# Mutational analysis of a nanobody designed against CutA1

The target is a bacterial divalent cation tolerance protein of the CutA1 family.

Target sequence: MKTILVYITTSSEKEALHIGRALVSEKLAASVNMIPSIRSLYWWEGEIQDEGEVIILAKTTASLFESLKDRVAAMHSYVCPCVIAIPIEKGHAPFLEWIEAVTQPGNASL

Starting nanobody (VHH) sequence: QVQLVESGGGLVQAGGSLRLSCAASGFTESIIYLHWYRQAPGKEREWVAAINLKTDVTHYADSVKGRFTISRDNAKNTVYLQMNSLKPEDTAVYYCNVFDLKSEDEDDDYWGQGTQVTVSS

The site combines two stretches of the target. One supplies loop residues Ser11 and Ser12 and helical residues Lys14, Glu15, His18 and Glu26. The other supplies helical residues Ser67, Asp70, Arg71, Ala73, Ala74 and Met75, followed by loop residues His76, Ser77 and Val79. Numbering is sequential along each chain and follows no antibody scheme. All structures and outcomes here are computed predictions, plausible but untested by experiment.

In the starting design, which is the first lead, CDR3 faces target Lys14, Glu15 and His18, while CDR1, CDR2 and the framework meet the second stretch. Every mutation is in the binder, and each variant is built on and compared with the current lead.

## The CDR3 side of the interface

Variant 1 changes phenylalanine 99 to isoleucine and leucine 101 to asparagine, and is predicted to destabilize the complex. Phe99 rests against target Lys14 and His18, whereas Ile99 reaches only His18. Asn101 gives up the leucine's packing on target Glu15 and merely grazes the helix. New hydrogen bonds, from binder Asp62 to target Ser67 and binder Asp108 to target His18, apparently do not repay the lost packing.

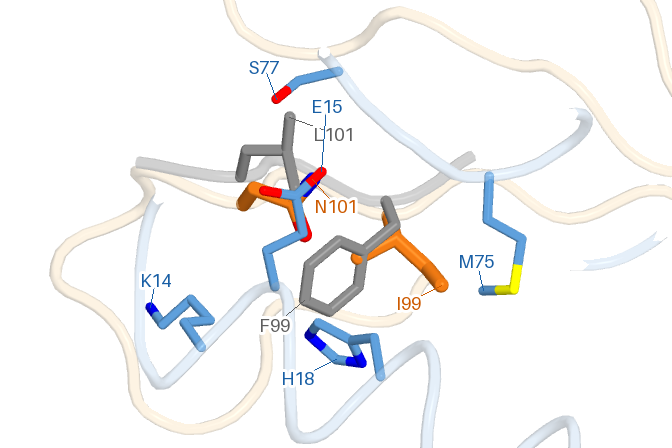
Phenylalanine 99 to isoleucine and leucine 101 to asparagine, with old side chains gray, new ones orange and target residues, including Lys14, Glu15 and His18, blue. Only one of the repeated predictions is pictured each time, with dashes for its possible hydrogen bonds; some don't hold up in repeat predictions, and the text doesn't count them.

Variant 2, phenylalanine 99 to glutamate, scores far below the current lead. No reliable bound arrangement emerges, so the new contacts are unknown. A charged carboxylate is plausibly a poor substitute for a ring lying against target Lys14 and His18, even with a lysine nearby.

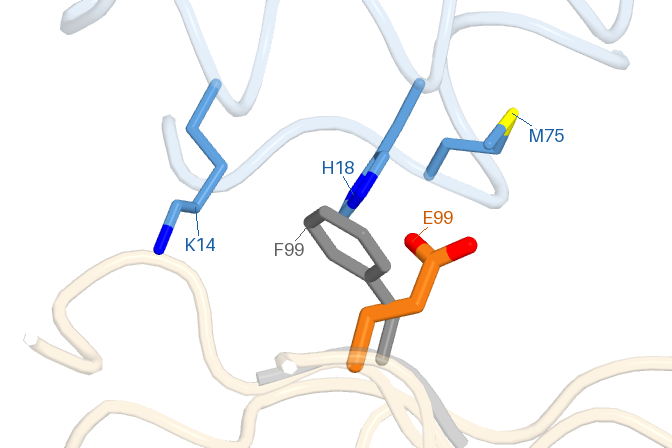
Phenylalanine 99 to glutamate, beside target Lys14, His18 and Met75.

## The surface around target Ala74 and the CDR3 periphery

Variant 3 combines histidine 59 to phenylalanine in CDR2 with serine 103 to alanine in CDR3. It is computed to be favorable and becomes the current lead. Residue 59 still covers target Ala73 and Ala74, and residue 103 still hydrogen-bonds to target Lys14 through its backbone, which requires no serine hydroxyl. Both side chains become less polar, but the unchanged contacts do not explain the gain.

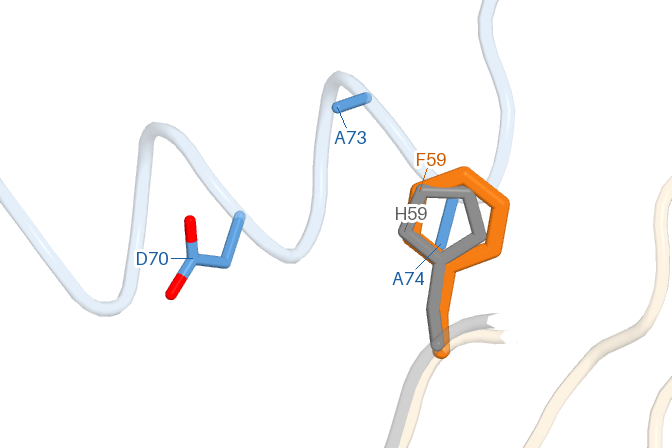
Histidine 59 to phenylalanine, beside target Asp70, Ala73 and Ala74.

Variant 4, aspartate 105 to glutamate in CDR3, scores about level with the current lead and is not kept. Either acid only brushes target Lys14. The backbone hydrogen bond from binder Asp100 to that lysine disappears, suggesting that this bond alone matters little.

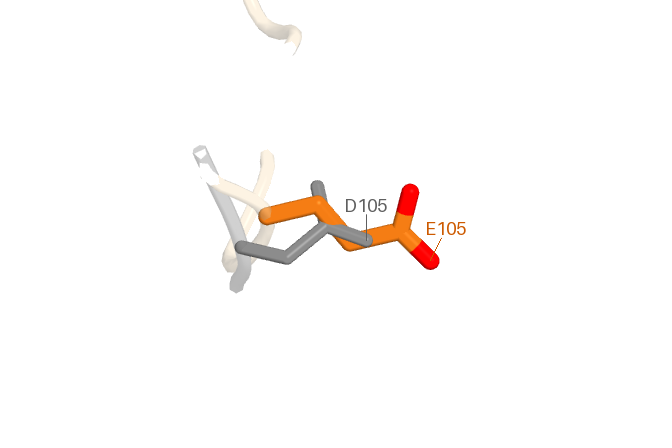
Aspartate 105 to glutamate, with no target residue near enough to draw.

Variant 5, tyrosine 33 to histidine in CDR1, is expected to enhance affinity and is carried forward. Tyr33 hydrogen-bonds to the backbone of target Ala73 and His76. His33 bonds to the backbone of target Ala74 instead, while preserving the packing against Ala74, Met75 and His76. The smaller polar ring may fit more comfortably at this helix end, where backbone groups are typically available for bonding.

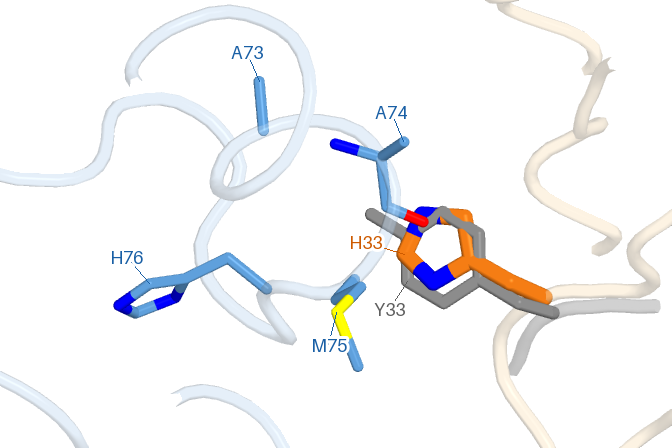
Tyrosine 33 to histidine, with target Ala73, Ala74, Met75 and His76.

## The CDR loops across both target helices

Variant 6 introduces glutamate 29 to proline in CDR1, threonine 58 to proline in CDR2 and phenylalanine 99 to tryptophan in CDR3. The predicted effect is positive, and all three enter the current lead. Positions 29 and 58 make no persistent target contact before or after, and Trp99 lies against target Lys14 and His18 as the phenylalanine does. The larger ring may cover them better, or the prolines may stiffen their loops, but the contributions cannot be separated.

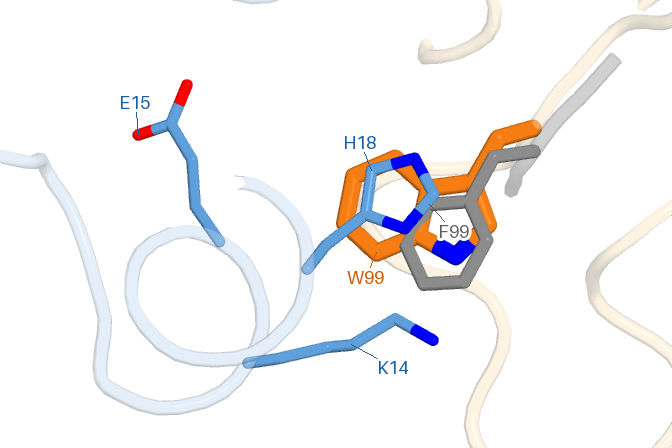
Phenylalanine 99 to tryptophan, with target Lys14, Glu15 and His18.

Variant 7 changes tryptophan 99 to glycine, aspartate 100 to histidine and leucine 101 to isoleucine, and is predicted to destabilize the complex severely. Positions 99 and 100 disengage, residue 101 shifts from target Glu15 to Ser77, and binder Ala103 loses its backbone bond to target Lys14. The penalty probably reflects this broad release of the helix by CDR3.

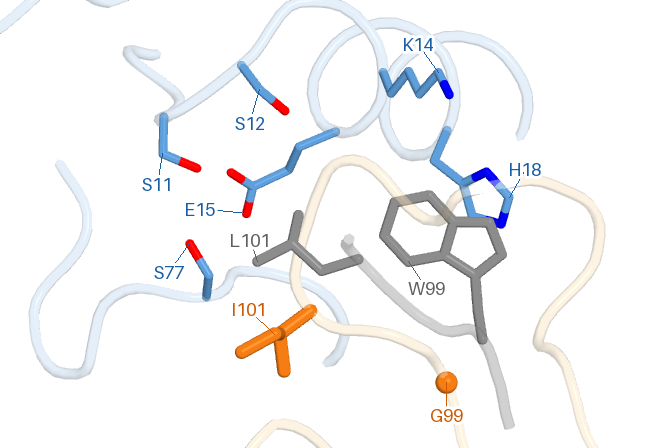
Tryptophan 99 to glycine and leucine 101 to isoleucine, near target Lys14, Glu15, His18 and Ser77.

For variant 8, histidine 33 to threonine with aspartate 108 to lysine in CDR3, the predicted effect is strongly negative. In the current lead, His33 bonds to the backbone of both target Ala73 and Ala74. Thr33 retains only the Ala74 bond and loses the ring's packing, although binder His35 now touches that alanine. Lys108 forfeits the salt bridge to target Lys14 and makes no lasting contact, as might be expected of like charges. Either mutation could dominate.

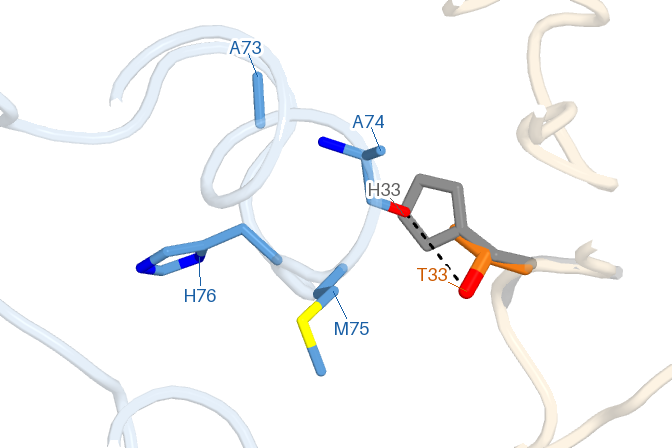
Histidine 33 to threonine, with target Ala73, Ala74, Met75 and His76.

## CDR2 against the target's alanine pair

Variant 9 reverts phenylalanine 59 to histidine and is computed to be roughly neutral, so Phe59 stays. Both rings sit on target Ala73 and Ala74. This cautions against crediting phenylalanine for the gain in variant 3, although the surrounding sequence now differs.

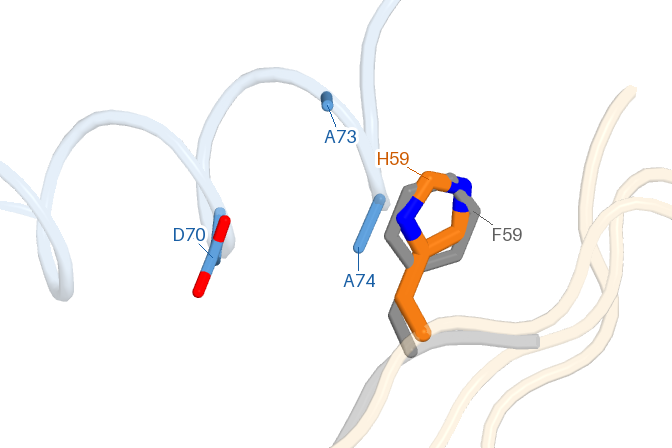
Phenylalanine 59 to histidine, facing target Asp70, Ala73 and Ala74.

Variant 10, phenylalanine 59 to tyrosine, is expected to leave affinity essentially unchanged and is not adopted. The ring covers the same target alanines, and its hydroxyl adds no contact. Their small side chains seem to offer a shallow surface that accepts several flat rings.

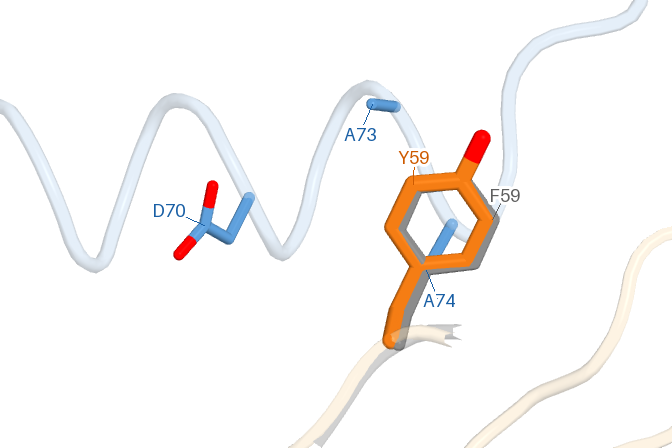
Phenylalanine 59 to tyrosine, facing target Asp70, Ala73 and Ala74.

## CDR3 at target Lys14 and His18, and the CDR2 flank

Variant 11 pairs tryptophan 99 to isoleucine with aspartate 108 to arginine and scores far below the current lead. Ile99 keeps target His18 but lets go of Lys14, and Arg108 replaces the salt bridge with no stable contact. Binder Asp100 also loses its backbone bond, so target Lys14 is deprived of packing and polar partners together. New packing of binder Leu101 on target His18 evidently does not compensate.

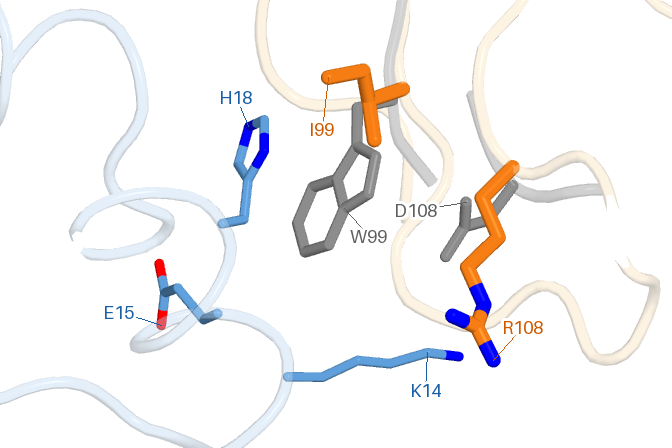
Tryptophan 99 to isoleucine and aspartate 108 to arginine, near target Lys14, Glu15 and His18.

Variant 12, threonine 55 to tyrosine in CDR2 with tryptophan 99 to glutamine, is computed to be highly unfavorable. Tyr55 turns a glancing contact with target Val79 into packing. Gln99 touches and hydrogen-bonds to target His18 but leaves Lys14, which also loses its bond to binder Asp100. Elsewhere, binder Asp108 gains a hydrogen bond to target His18, and binder Asp62 approaches the like-charged target Asp70. Uncovering the lysine is a likely cost, while the separate effect of Tyr55 is unknown.

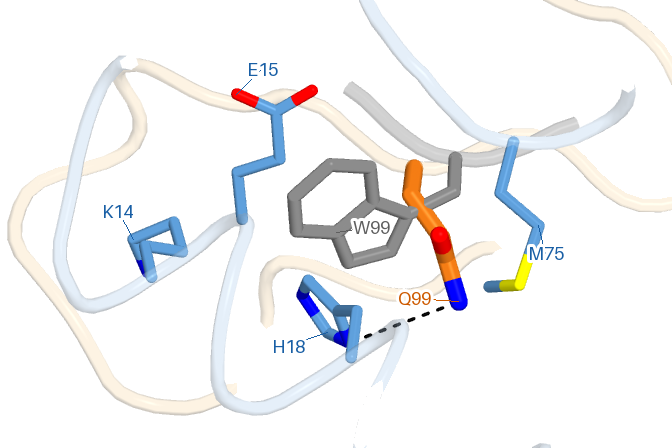
Tryptophan 99 to glutamine, with target Lys14, Glu15, His18 and Met75.

Variant 13, aspartate 108 to tryptophan, is expected to reduce affinity. The indole leans on target Lys14 but cannot reproduce the salt bridge. As a single mutation, it suggests that complementary charge is worth more here than added bulk.

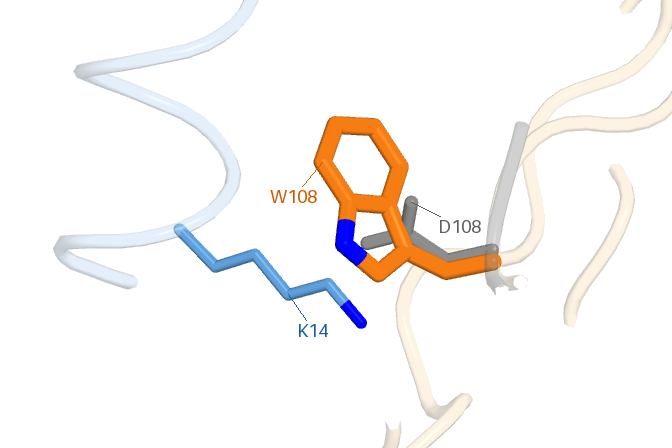
Aspartate 108 to tryptophan, beside target Lys14.

Variant 14 carries phenylalanine 59 to leucine, aspartate 100 to arginine and leucine 101 to phenylalanine, and is predicted to destabilize the complex greatly. In the current lead these positions meet the target's alanine pair, Lys14 and Glu15, respectively. The variant cannot be placed with confidence, so contacts offer no explanation, and repulsion between Arg100 and target Lys14 remains conjecture.

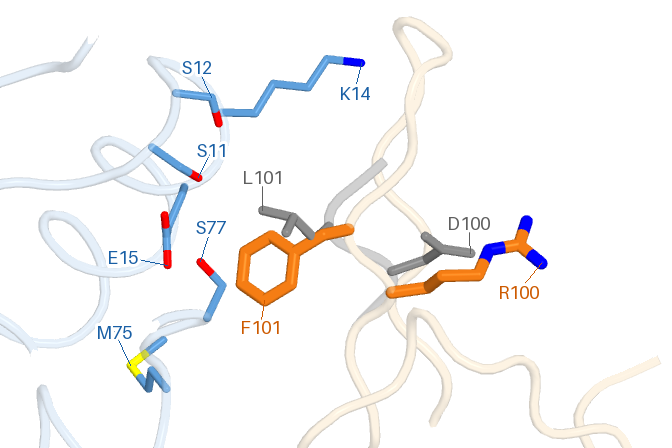
Aspartate 100 to arginine and leucine 101 to phenylalanine, near target Ser11, Ser12, Lys14 and Glu15.

In variant 15, tryptophan 99 to asparagine, the predicted effect is strongly negative. Asn99 touches and hydrogen-bonds to target His18, which binder Leu101 now also contacts. Target Lys14, however, loses both the ring and the bond to binder Asp100. A small amide apparently cannot replace a broad aromatic face, even when it finds a polar partner.

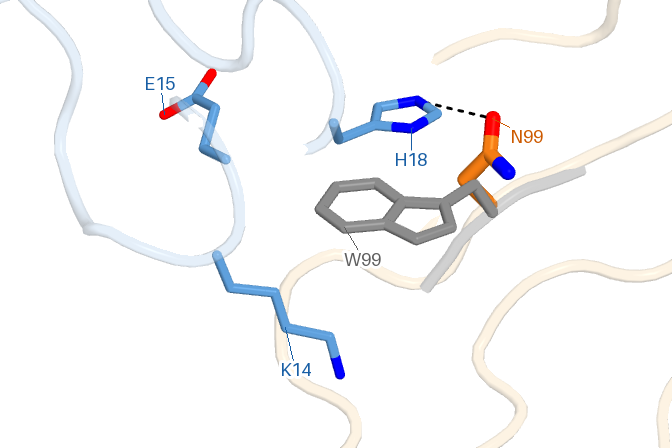
Tryptophan 99 to asparagine, with target Lys14, Glu15 and His18.

Variant 16, phenylalanine 59 to leucine, scores below the current lead. Leu59 retains target Ala73 and Ala74 and adds Asp70, while binder His35 and Ala50 close in on target Ala74. Binder Asp62, however, comes near target Asp70. Repulsion between these acids, or loss of the flat ring, may outweigh the extra packing.

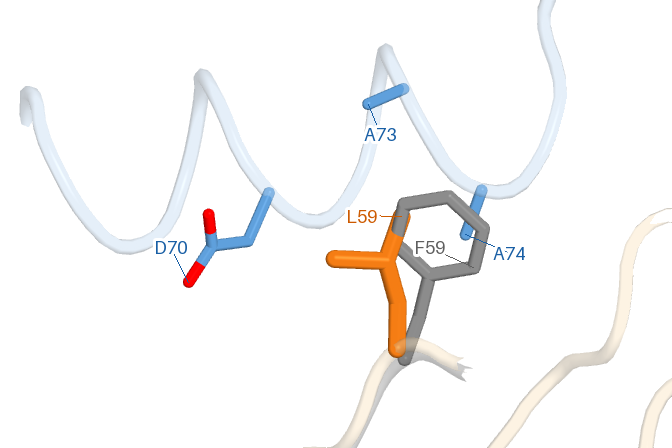
Phenylalanine 59 to leucine, facing target Asp70, Ala73 and Ala74.

Variant 17, tryptophan 99 to glycine, is expected to reduce affinity sharply. Packing against target Lys14 and His18 vanishes, along with the backbone bond from binder Asp100. Because variant 4 loses that bond at no evident cost, the missing ring is the likelier cause, perhaps compounded by glycine's flexibility.

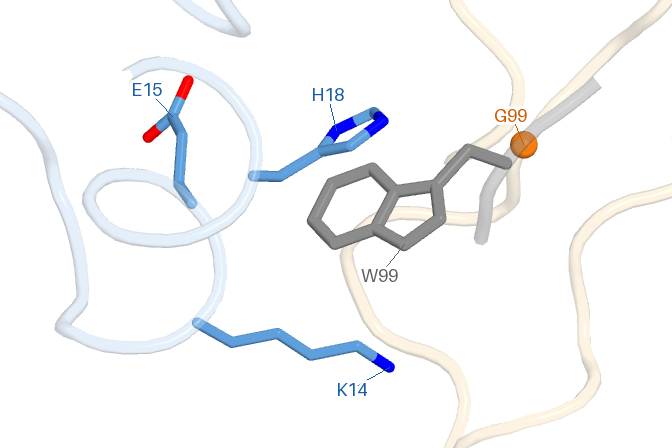
Tryptophan 99 to glycine, with target Lys14, Glu15 and His18.

## The interface as a whole

The best design is variant 6, which scores far above the start and has a confidently predicted interface. It carries glutamate 29 to proline, tyrosine 33 to histidine, threonine 58 to proline, histidine 59 to phenylalanine, phenylalanine 99 to tryptophan and serine 103 to alanine.

Final sequence: QVQLVESGGGLVQAGGSLRLSCAASGFTPSIIHLHWYRQAPGKEREWVAAINLKTDVPFYADSVKGRFTISRDNAKNTVYLQMNSLKPEDTAVYYCNVWDLKAEDEDDDYWGQGTQVTVSS

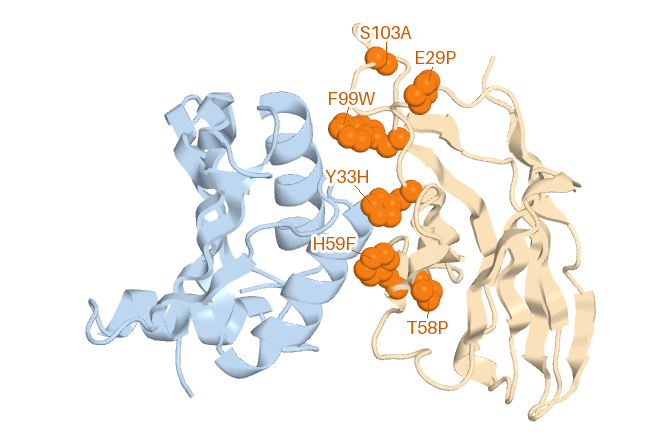
The final complex, with the target pale blue, the binder pale orange and side chains that differ from the start as orange spheres.

On the CDR3 side, the predictions favor a binder that surrounds target Lys14. Binder position 99 calls for a large aromatic ring spanning target Lys14 and His18, and position 108 for an acid that pairs with the lysine. The backbones of binder residues 100 and 103 add hydrogen bonds to that lysine, and binder Leu101 covers target Glu15.

At the other helix, the predictions favor histidine over tyrosine at binder position 33 and a flat ring at 59, where phenylalanine, tyrosine and histidine fare alike. Several supporting contacts remain untested by mutation: binder Ile32 with target Ser77, binder Tyr37 and Trp47 with target Arg71, binder Asp62 with target Ser67, and binder Lys65 with target Asp70.

The changes to avoid in the binder, according to the predictions, are small, aliphatic or nonaromatic polar residues at 99, loss of the negative charge at 108, and leucine at 59, even when they bring new contacts.